Mutations in an antibody Fv designed against a bacterial lipoyl-binding domain

Target, a bacterial lipoyl-binding domain-containing protein: MAFEFKLPDLGEGLEEGEIVQWLVKEGDAVTEDQPMVKVLTDKAEVEIPSPKAGTITKLHAADGDKVKVGATLVEIDEA

Starting Fv: VH: EVQLVESGGGLVQPGGSLRLSCAASGFPIYEAVIHWVRQAPGKGLEWIGEIKPIDDESNVHEKFKDRFTISVDKAKNSAYLQMNSLRAEDTAVYYCTRPPYITEVEEIPGVWGQGTLVTVSS VL: DIQLTQSPSSLSASVGDRVTITCRASESISLKGKNFLQWYQQKPGKAPKLLIYAASNLQSGVPSRFSGSGSGTDFTLTISSLQPEDFATYYCQQYLRRLTFGQGTKLEIK

Predicted structure:
């Protein structure tokens, strides 16, 4: 079952994050809570975990891109 | 359509433990910051803590952090408040809430649950 | 923590009156033109009801006689024509960092 995973609420009034580094690529299997991407916010770097196990089918941003809260980051085919 | 519903409240003896649930519907809980707040009888609202989707750990107010823990179960689309070593002063209505947050196109309004009563009685 | 102070702590007013309640934050709760303030109504024995978010946005289902304004550290809730069902306690609440709440304003209808 495929779904779009969106950049979640970062809290503290933050509207966006910058992709520092993807930790997965298209075709990779992921487990629930596996870190997928490092994102820089307001001088804090956080890792965004996968919400579900599955297969990465598409990345919607590249390293260095700014992504808004609520925008699609990745498509996952749920196991 | 968007809801938070608390459950798991009840009567518990001092020193006991209780786990409260906050079931989300109409949105994936892993997109949101969830807060727990309580209101003792006749008192104002008191912040307990929060859990952010980007953090592994809850951020619980210093007053509670030795006894209370916040967690999320993404599969059940629910957040939890684990309360240990309960005291009479923990008697309150407990609420979960999702504050408003900003997306690319709009500010999403917040959601407040109906509350669940915890009574700690000796 | 960001402290919120409401004024007045209580007031009495008649049906049809215009009522104003203020909320002052100990530091700015505005960021990039957005205000991180909500207003709640709470009646005895009931859960809080959302009225206003982002300082001025009316929550769905809330009567248009309620309005909010302000920015930075100073915010106002206004009820333009008080109705009997508006007897309640009103709270402001910030959501920029953690959540903190004003002490409340009790509104009595004469």
């Amino acid at each position: 079952m495929a779904f779009e995973f969106k950049l979640p609420d970062l809290g503290e009034g933050l509207e966006e994050g910058e992709i520092v580094q993807w930790l997965v690529k298209e075709g990779d299997a992921v487990t629930e809570d596996q870190p997928m991407v490092k994102v820089l916010t307001d001088k804090a770097e956080v890792e965004i975990p996968s919400p579900k196990a599955g297969t990465i089918t598409k990345l919607h941003a590249a390293d260095g891109d700014k992504v808004k809260v609520g925008a699609t980051l990745v498509e996952i085919d749920e196991a | 359509e968007v809801q938070l519903v608390e459950s798991g409240g009840g009567l518990v003896q001092p020193g006991g433990s209780l786990r409260l649930s906050c079931a989300a519907s109409g949105f994936p809980i892993y997109e949101a910051v969830i807060h727990w707040v309580r209101q003792a009888p006749g008192k104002g609202l008191e912040w307990i803590g929060e859990i952010k989707p980007i953090d592994d750990e809850s951020n619980v107010h210093e007053k509670f952090k030795d006894r209370f823990t916040i967690s999320v179960d993404k599969a059940k689309n629910s957040a939890y408040l684990q309360m240990n070593s309960l005291r009479a002063e923990d008697t309150a209505v407990y609420y979960c809430t999702r504050p408003p947050y900003i997306t690319e196109v709009e500010e999403i309004p917040g959601v407040w649950g109906q509350g669940t009563l915890v009574t700690v009685s000796s | 923590d960001i402290q919120l102070t409401q004024s007045p702590s209580s007031l009495s007013a008649s049906v049809g009156d215009r009522v104003t309640i203020t909320c002052r934050a100990s530091e700015s709760i505005s960021l990039k033109g957005k205000n991180f303030l909500q207003w709640y109504q709470q009646k005895p024995g009931k859960a809080p009801k959302l009225l206003i978010y982002a300082a001025s946005n009316l929550q769905s289902g809330v009567p248009s006689r309620f309005s909010g304004s302000g920015s930075g550290t100073d915010f106002t809730l206004t009820i333009s024509s008080l109705q009997p069902e508006d007897f309640a306690t009103y709270y402001c609440q910030q959501y920029l960092r953690r959540l903190t709440f004003g002490q409340g304003t009790k509104l009595e209808i004469k």

The site comprised target strand residues such as F5, I48 and K68, the acidic loop from P8 to E15, and loop residues including D33, P51 and V69. Binder residues are marked HC (heavy chain) or LC (light chain) and numbered sequentially along each chain; unmarked residues belong to the target. Initially, CDR-H1 lay against F5, D9 and P51, CDR-H2 against a nonpolar patch around L10 and I48, and CDR-H3 against K68 and V69. All structures and binding effects were computed rather than measured, and remain predictions however plausible. Each candidate was compared with the parent, the best design at that point, and its mutations were kept only where stated.

Candidate 1 carried HC P109K, at a CDR-H3 proline with no lasting target contact. The mutation was predicted to be very harmful to binding. No reliable pose emerged, and the contacts did not explain why.

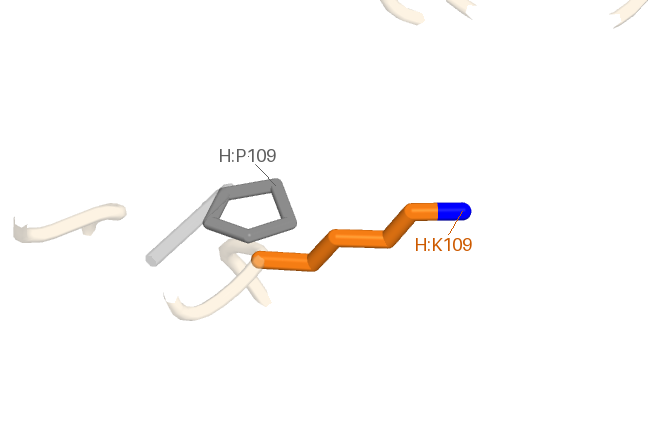
HC P109K overlaid on the parent's pose, with the old side chain gray and the new orange; target residues, blue in close-ups, were too distant to draw. Dashes in these pictures mark polar contacts in a single prediction; the text goes by what most predictions agree on, which may be fewer bonds.

Candidate 2 carried HC V33L in CDR-H1, where valine rested against target D9. The predicted binding outlook was strongly negative. The complex could not be modelled confidently; the larger side chain may have been hard to accommodate in this parent.

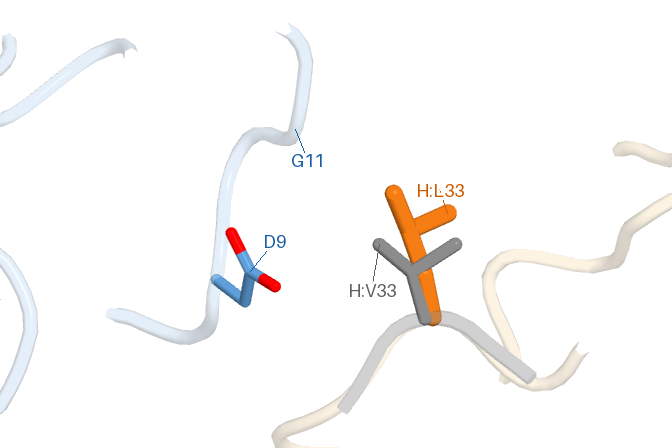
HC V33L overlaid on the parent's pose, with target D9 and G11.

Candidate 3 combined HC I34M in CDR-H1 with HC P99N and HC V105I in CDR-H3, all at positions without persistent target contact. Its complex was predicted to be tighter, and it became the parent. HC N99 grazed D9, while the unchanged HC D55 gained hydrogen bonds to the backbone of E47. The benefit may have been indirect and could not be assigned to one mutation.

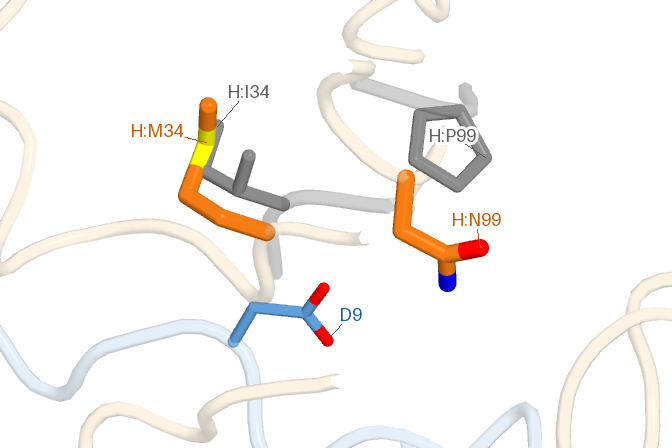
HC P99N and HC I34M, with target D9.

Candidate 4 carried LC L96Y, at a CDR-L3 leucine that only brushed target E12. The computed effect on binding was severely harmful. No dependable pose was found, and so marginal a contact offered little explanation.

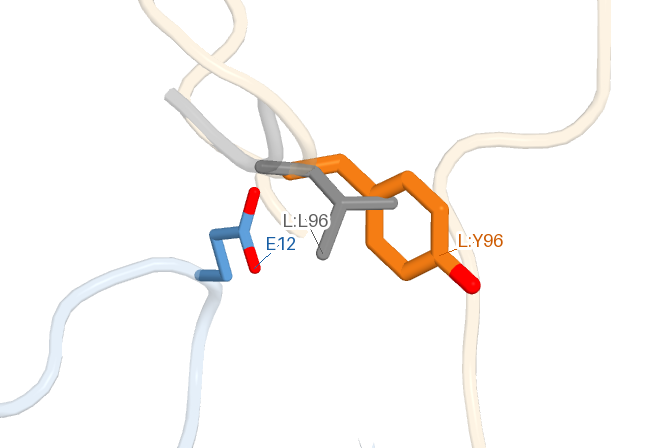
LC L96Y overlaid on the parent's pose, with target E12.

Candidate 5 combined HC K52P and HC D56G in CDR-H2 with HC Y101A in CDR-H3. The lysine had formed a salt bridge with E12, the aspartate lay near the like-charged D33, and the tyrosine covered D9 and V69. The modelled outlook was strongly negative. None of the replacements held a contact, and the hydrogen bonds to E47 disappeared. These losses probably outweighed any relief of charge repulsion.

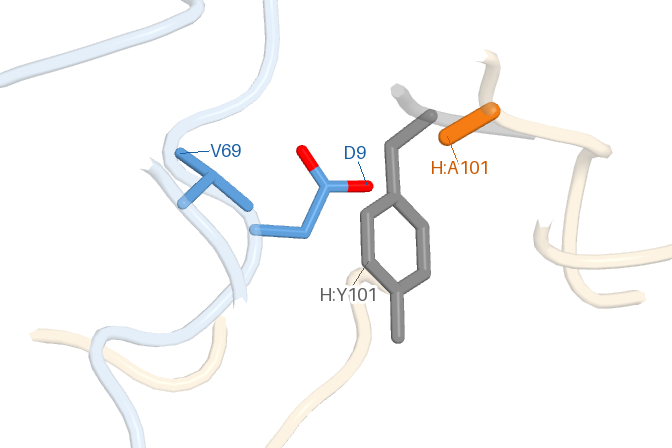
HC Y101A, with target D9 and V69.

Candidate 6 combined HC E31Q, HC V33L and HC E106L. HC E31 had shared a backbone hydrogen bond with D9, HC V33 leaned on the same residue, and HC E106 had no regular partner. The complex was expected to be much looser than the parent's. Its pose was uncertain, leaving the cause unresolved.

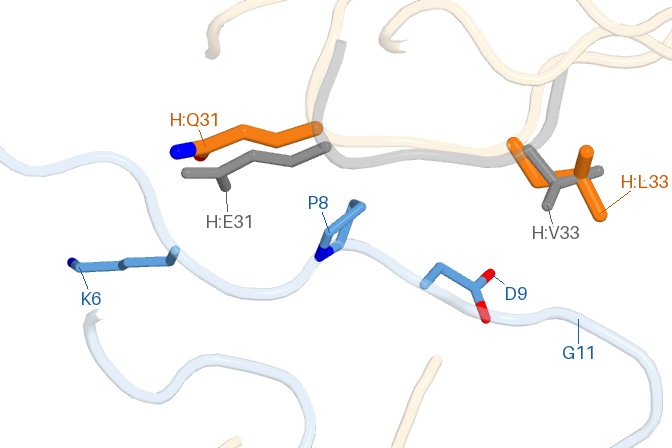
HC E31Q and HC V33L overlaid on the parent's pose, with target K6, P8, D9 and G11.

Candidate 7 paired HC Y101L, at the contact with D9 and V69, with LC L96K and LC R97L, where both old residues grazed E12. The set was predicted to be inconsequential for binding. HC L101 kept both partners, suggesting that this packing did not require an aromatic ring. LC L97 settled against E12, and LC K96 skimmed E12 and G13. Gains such as a salt bridge from HC E104 to K68 may have offset the lost hydrogen bonds to E47.

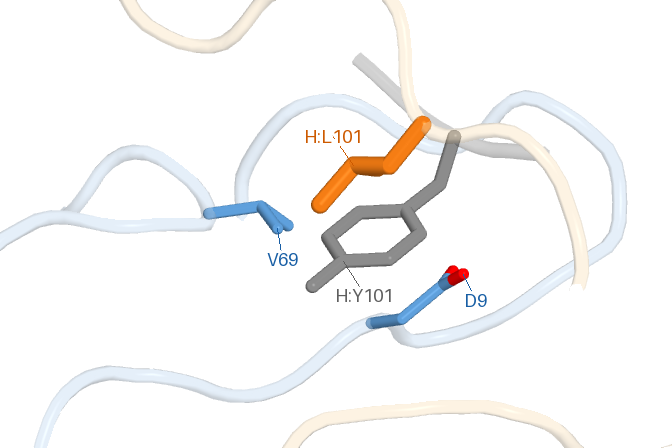
HC Y101L, with target D9 and V69.

Candidate 8 carried HC I102Y in CDR-H3, where isoleucine lay against target E15. The computed binding outlook was very poor. The tyrosine left E15 and scarcely reached V69, and HC D55 lost its bonds to E47. The bulkier ring may have shifted how the Fv sat.

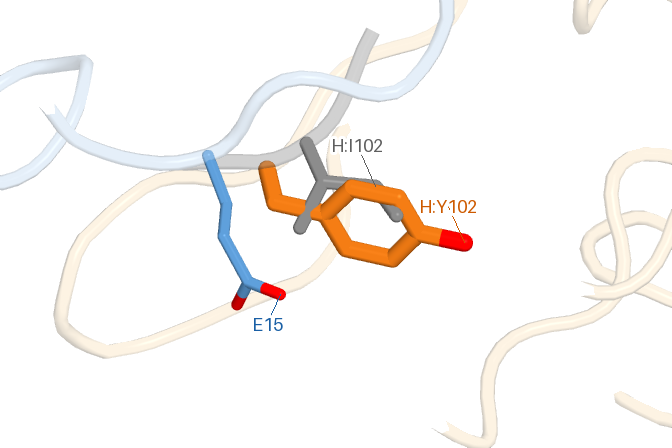
HC I102Y, with target E15.

Candidate 9 combined HC Y30I, HC I102F and LC R97K. The tyrosine had contacted F5 and P51, the isoleucine E15, and the arginine, faintly, E12. A far looser complex was predicted, with no trustworthy pose. Losing a ring beside F5 or adding one at HC 102 may have contributed, but neither effect was isolated.

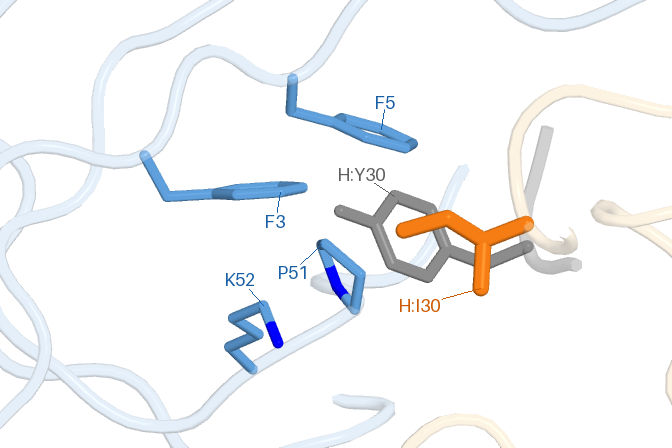
HC Y30I, with target F3, F5, P51 and K52.

Candidate 10 combined HC E31K, HC K52R and HC N99K, at residues that respectively bonded to the D9 backbone, paired with E12 and brushed D9. The mutations were predicted to be highly detrimental. The Fv could not be placed reliably, suggesting that positive charge alone was not enough to suit this acidic loop.

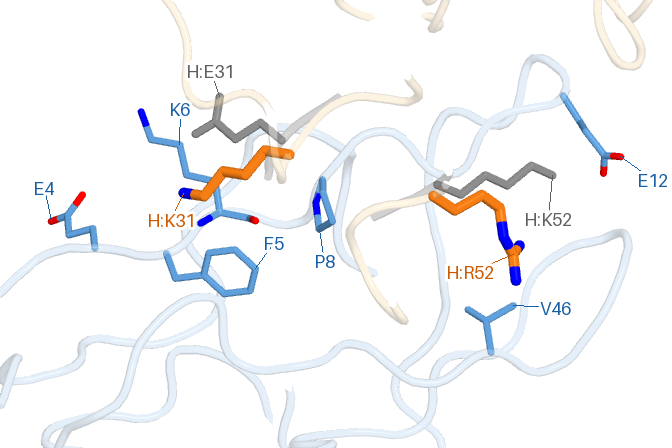
HC E31K and HC K52R overlaid on the parent's pose, with target residues including K6, P8 and E12.

Candidate 11 combined HC E31N, HC Y101K and LC L96Y. The old residues had supplied, respectively, the backbone bond to D9, packing against D9 and V69, and a glancing contact with E12. The predicted outlook was negative. HC N31 kept the backbone bond, and LC Y96 grazed E12, G13 and K43. HC K101 retained the packing, formed a salt bridge with D9 and bonded to the L14 backbone. Such gains were perhaps outweighed by the lost E47 bonds, the departure of HC I102 from E15, and repulsion between HC E50 and E12.

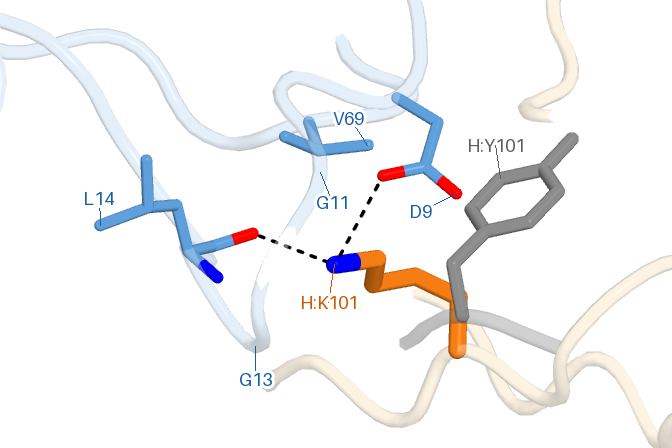
HC Y101K, with target D9, G11, G13, L14 and V69.

Candidate 12 carried HC D55F in CDR-H2, where aspartate touched V46 and hydrogen-bonded to the E47 backbone. The complex was predicted to be far tighter, and this candidate became the parent. The phenylalanine nestled against L10, I48 and P49, while HC I54 moved from V46 to F5 and P8. HC K52 traded its E12 salt bridge for a hydrogen bond to the L10 backbone. Covering this nonpolar patch with a ring was probably worth more than the polar bonds given up.

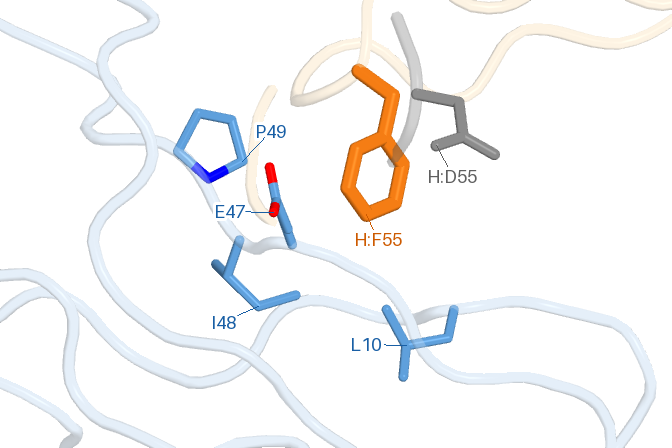
HC D55F, with the old binder overlaid on the new pose beside target L10, E47, I48 and P49.

Candidate 13 combined HC E31F, HC I54S and LC F36R. The glutamate had made the backbone bond to D9, the isoleucine touched F5, P8, P49 and P51, and the phenylalanine covered G13. The modelled effect was very harmful. No credible pose remained, plausibly because two hydrophobic contact residues had become polar.

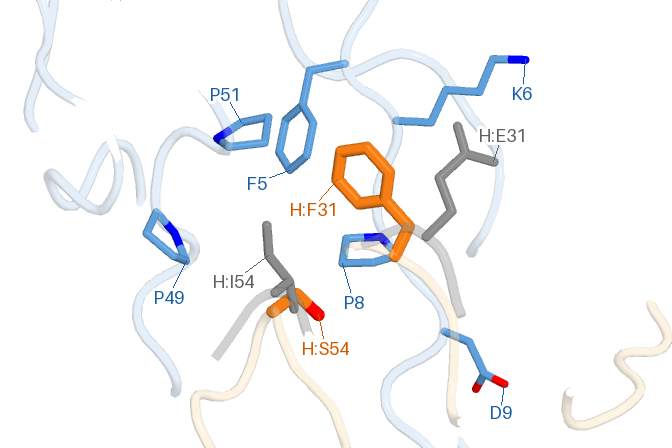
HC E31F and HC I54S overlaid on the parent's pose, with target residues including F5, P8, D9 and P51.

Candidate 14 combined HC I54M, in that same nonpolar cluster, HC Y101K, over D9 and V69, and LC K34R, at a CDR-L1 contact with E15. The computed outlook was sharply negative. Without a reliable pose, the loss could not be traced to any one mutation.

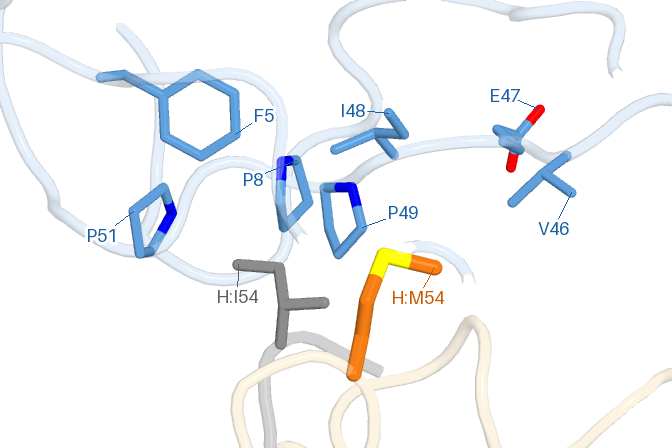
HC I54M, with target residues including F5, P8, P49 and P51.

Candidate 15 combined HC I54V, HC N99R and HC I102F, at residues touching the nonpolar cluster, D9 (lightly) and E15, respectively. The complex was expected to be much looser. The Fv adopted a different pose, with HC V54 against I48 and P49, HC R99 bonding to T31 and D33, and HC F102 just reaching Q34. The new polar bonds apparently did not make up for the original fit.

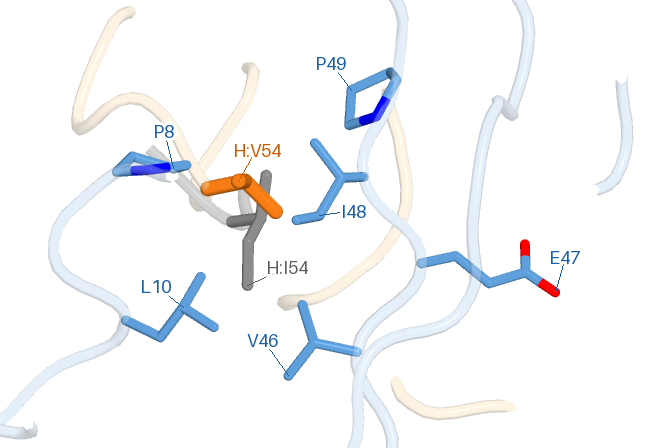
HC I54V, with the old binder overlaid on the new pose beside target residues including P8, I48 and P49.

Candidate 16 combined HC V33L, HC P109K and LC L31A. The valine had rested on D9, the proline had no stable contact, and the leucine touched G13. The set was predicted to benefit binding and was kept. HC L33 stayed against D9, while HC K109 and LC A31 made no lasting contact. HC N99 gained a hydrogen bond to D9, and HC E31 reached K6. Both HC mutations had fared badly alone in the starting design, so their effects probably depended on the intervening or accompanying mutations.

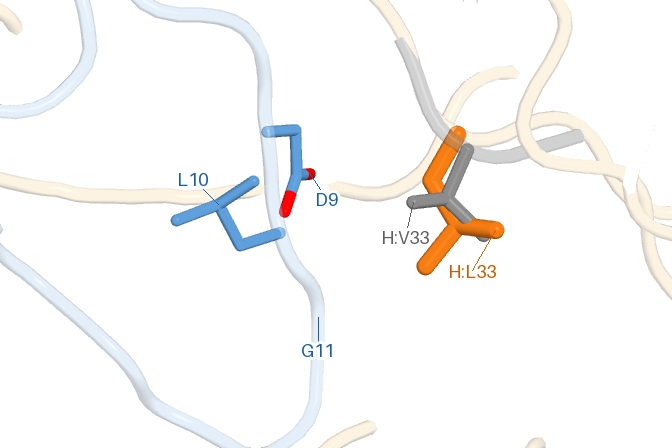
HC V33L, with target D9, L10 and G11.

Candidate 16 was the best design overall, with a confidently modelled interface and far better predicted binding than the start. It carried HC V33L, HC I34M, HC D55F, HC P99N, HC V105I, HC P109K and LC L31A.

Final Fv: VH: EVQLVESGGGLVQPGGSLRLSCAASGFPIYEALMHWVRQAPGKGLEWIGEIKPIFDESNVHEKFKDRFTISVDKAKNSAYLQMNSLRAEDTAVYYCTRNPYITEIEEIKGVWGQGTLVTVSS VL: DIQLTQSPSSLSASVGDRVTITCRASESISAKGKNFLQWYQQKPGKAPKLLIYAASNLQSGVPSRFSGSGSGTDFTLTISSLQPEDFATYYCQQYLRRLTFGQGTKLEIK

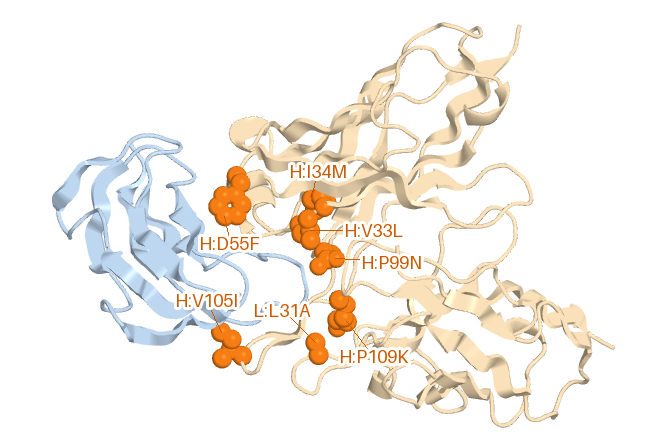
The final complex, with the target pale blue, the binder pale orange and the mutated side chains as orange spheres.

The predictions most clearly favored hydrophobic coverage of target F5, P8, L10, I48, P49 and P51, provided by phenylalanine at HC 55, isoleucine at HC 54 and tyrosine at HC 30. Around D9, they favored a backbone hydrogen bond from HC 31, an aliphatic residue at HC 33, a small polar one at HC 99, and tyrosine or possibly leucine at HC 101, reaching V69. In the best model, HC K52 and HC T103 bonded to the target backbone and LC F36 covered G13. Salt bridges joined HC K74 to E32 and D33, HC E104 to K68, and LC K32 to D42. The predictions disfavored aromatic residues at HC 102 and tyrosine at LC 96. On the weaker evidence of combined mutations, they also disfavored replacing HC K52 or HC I54, and placing basic residues at HC 99 or HC 101 despite the acidic loop nearby.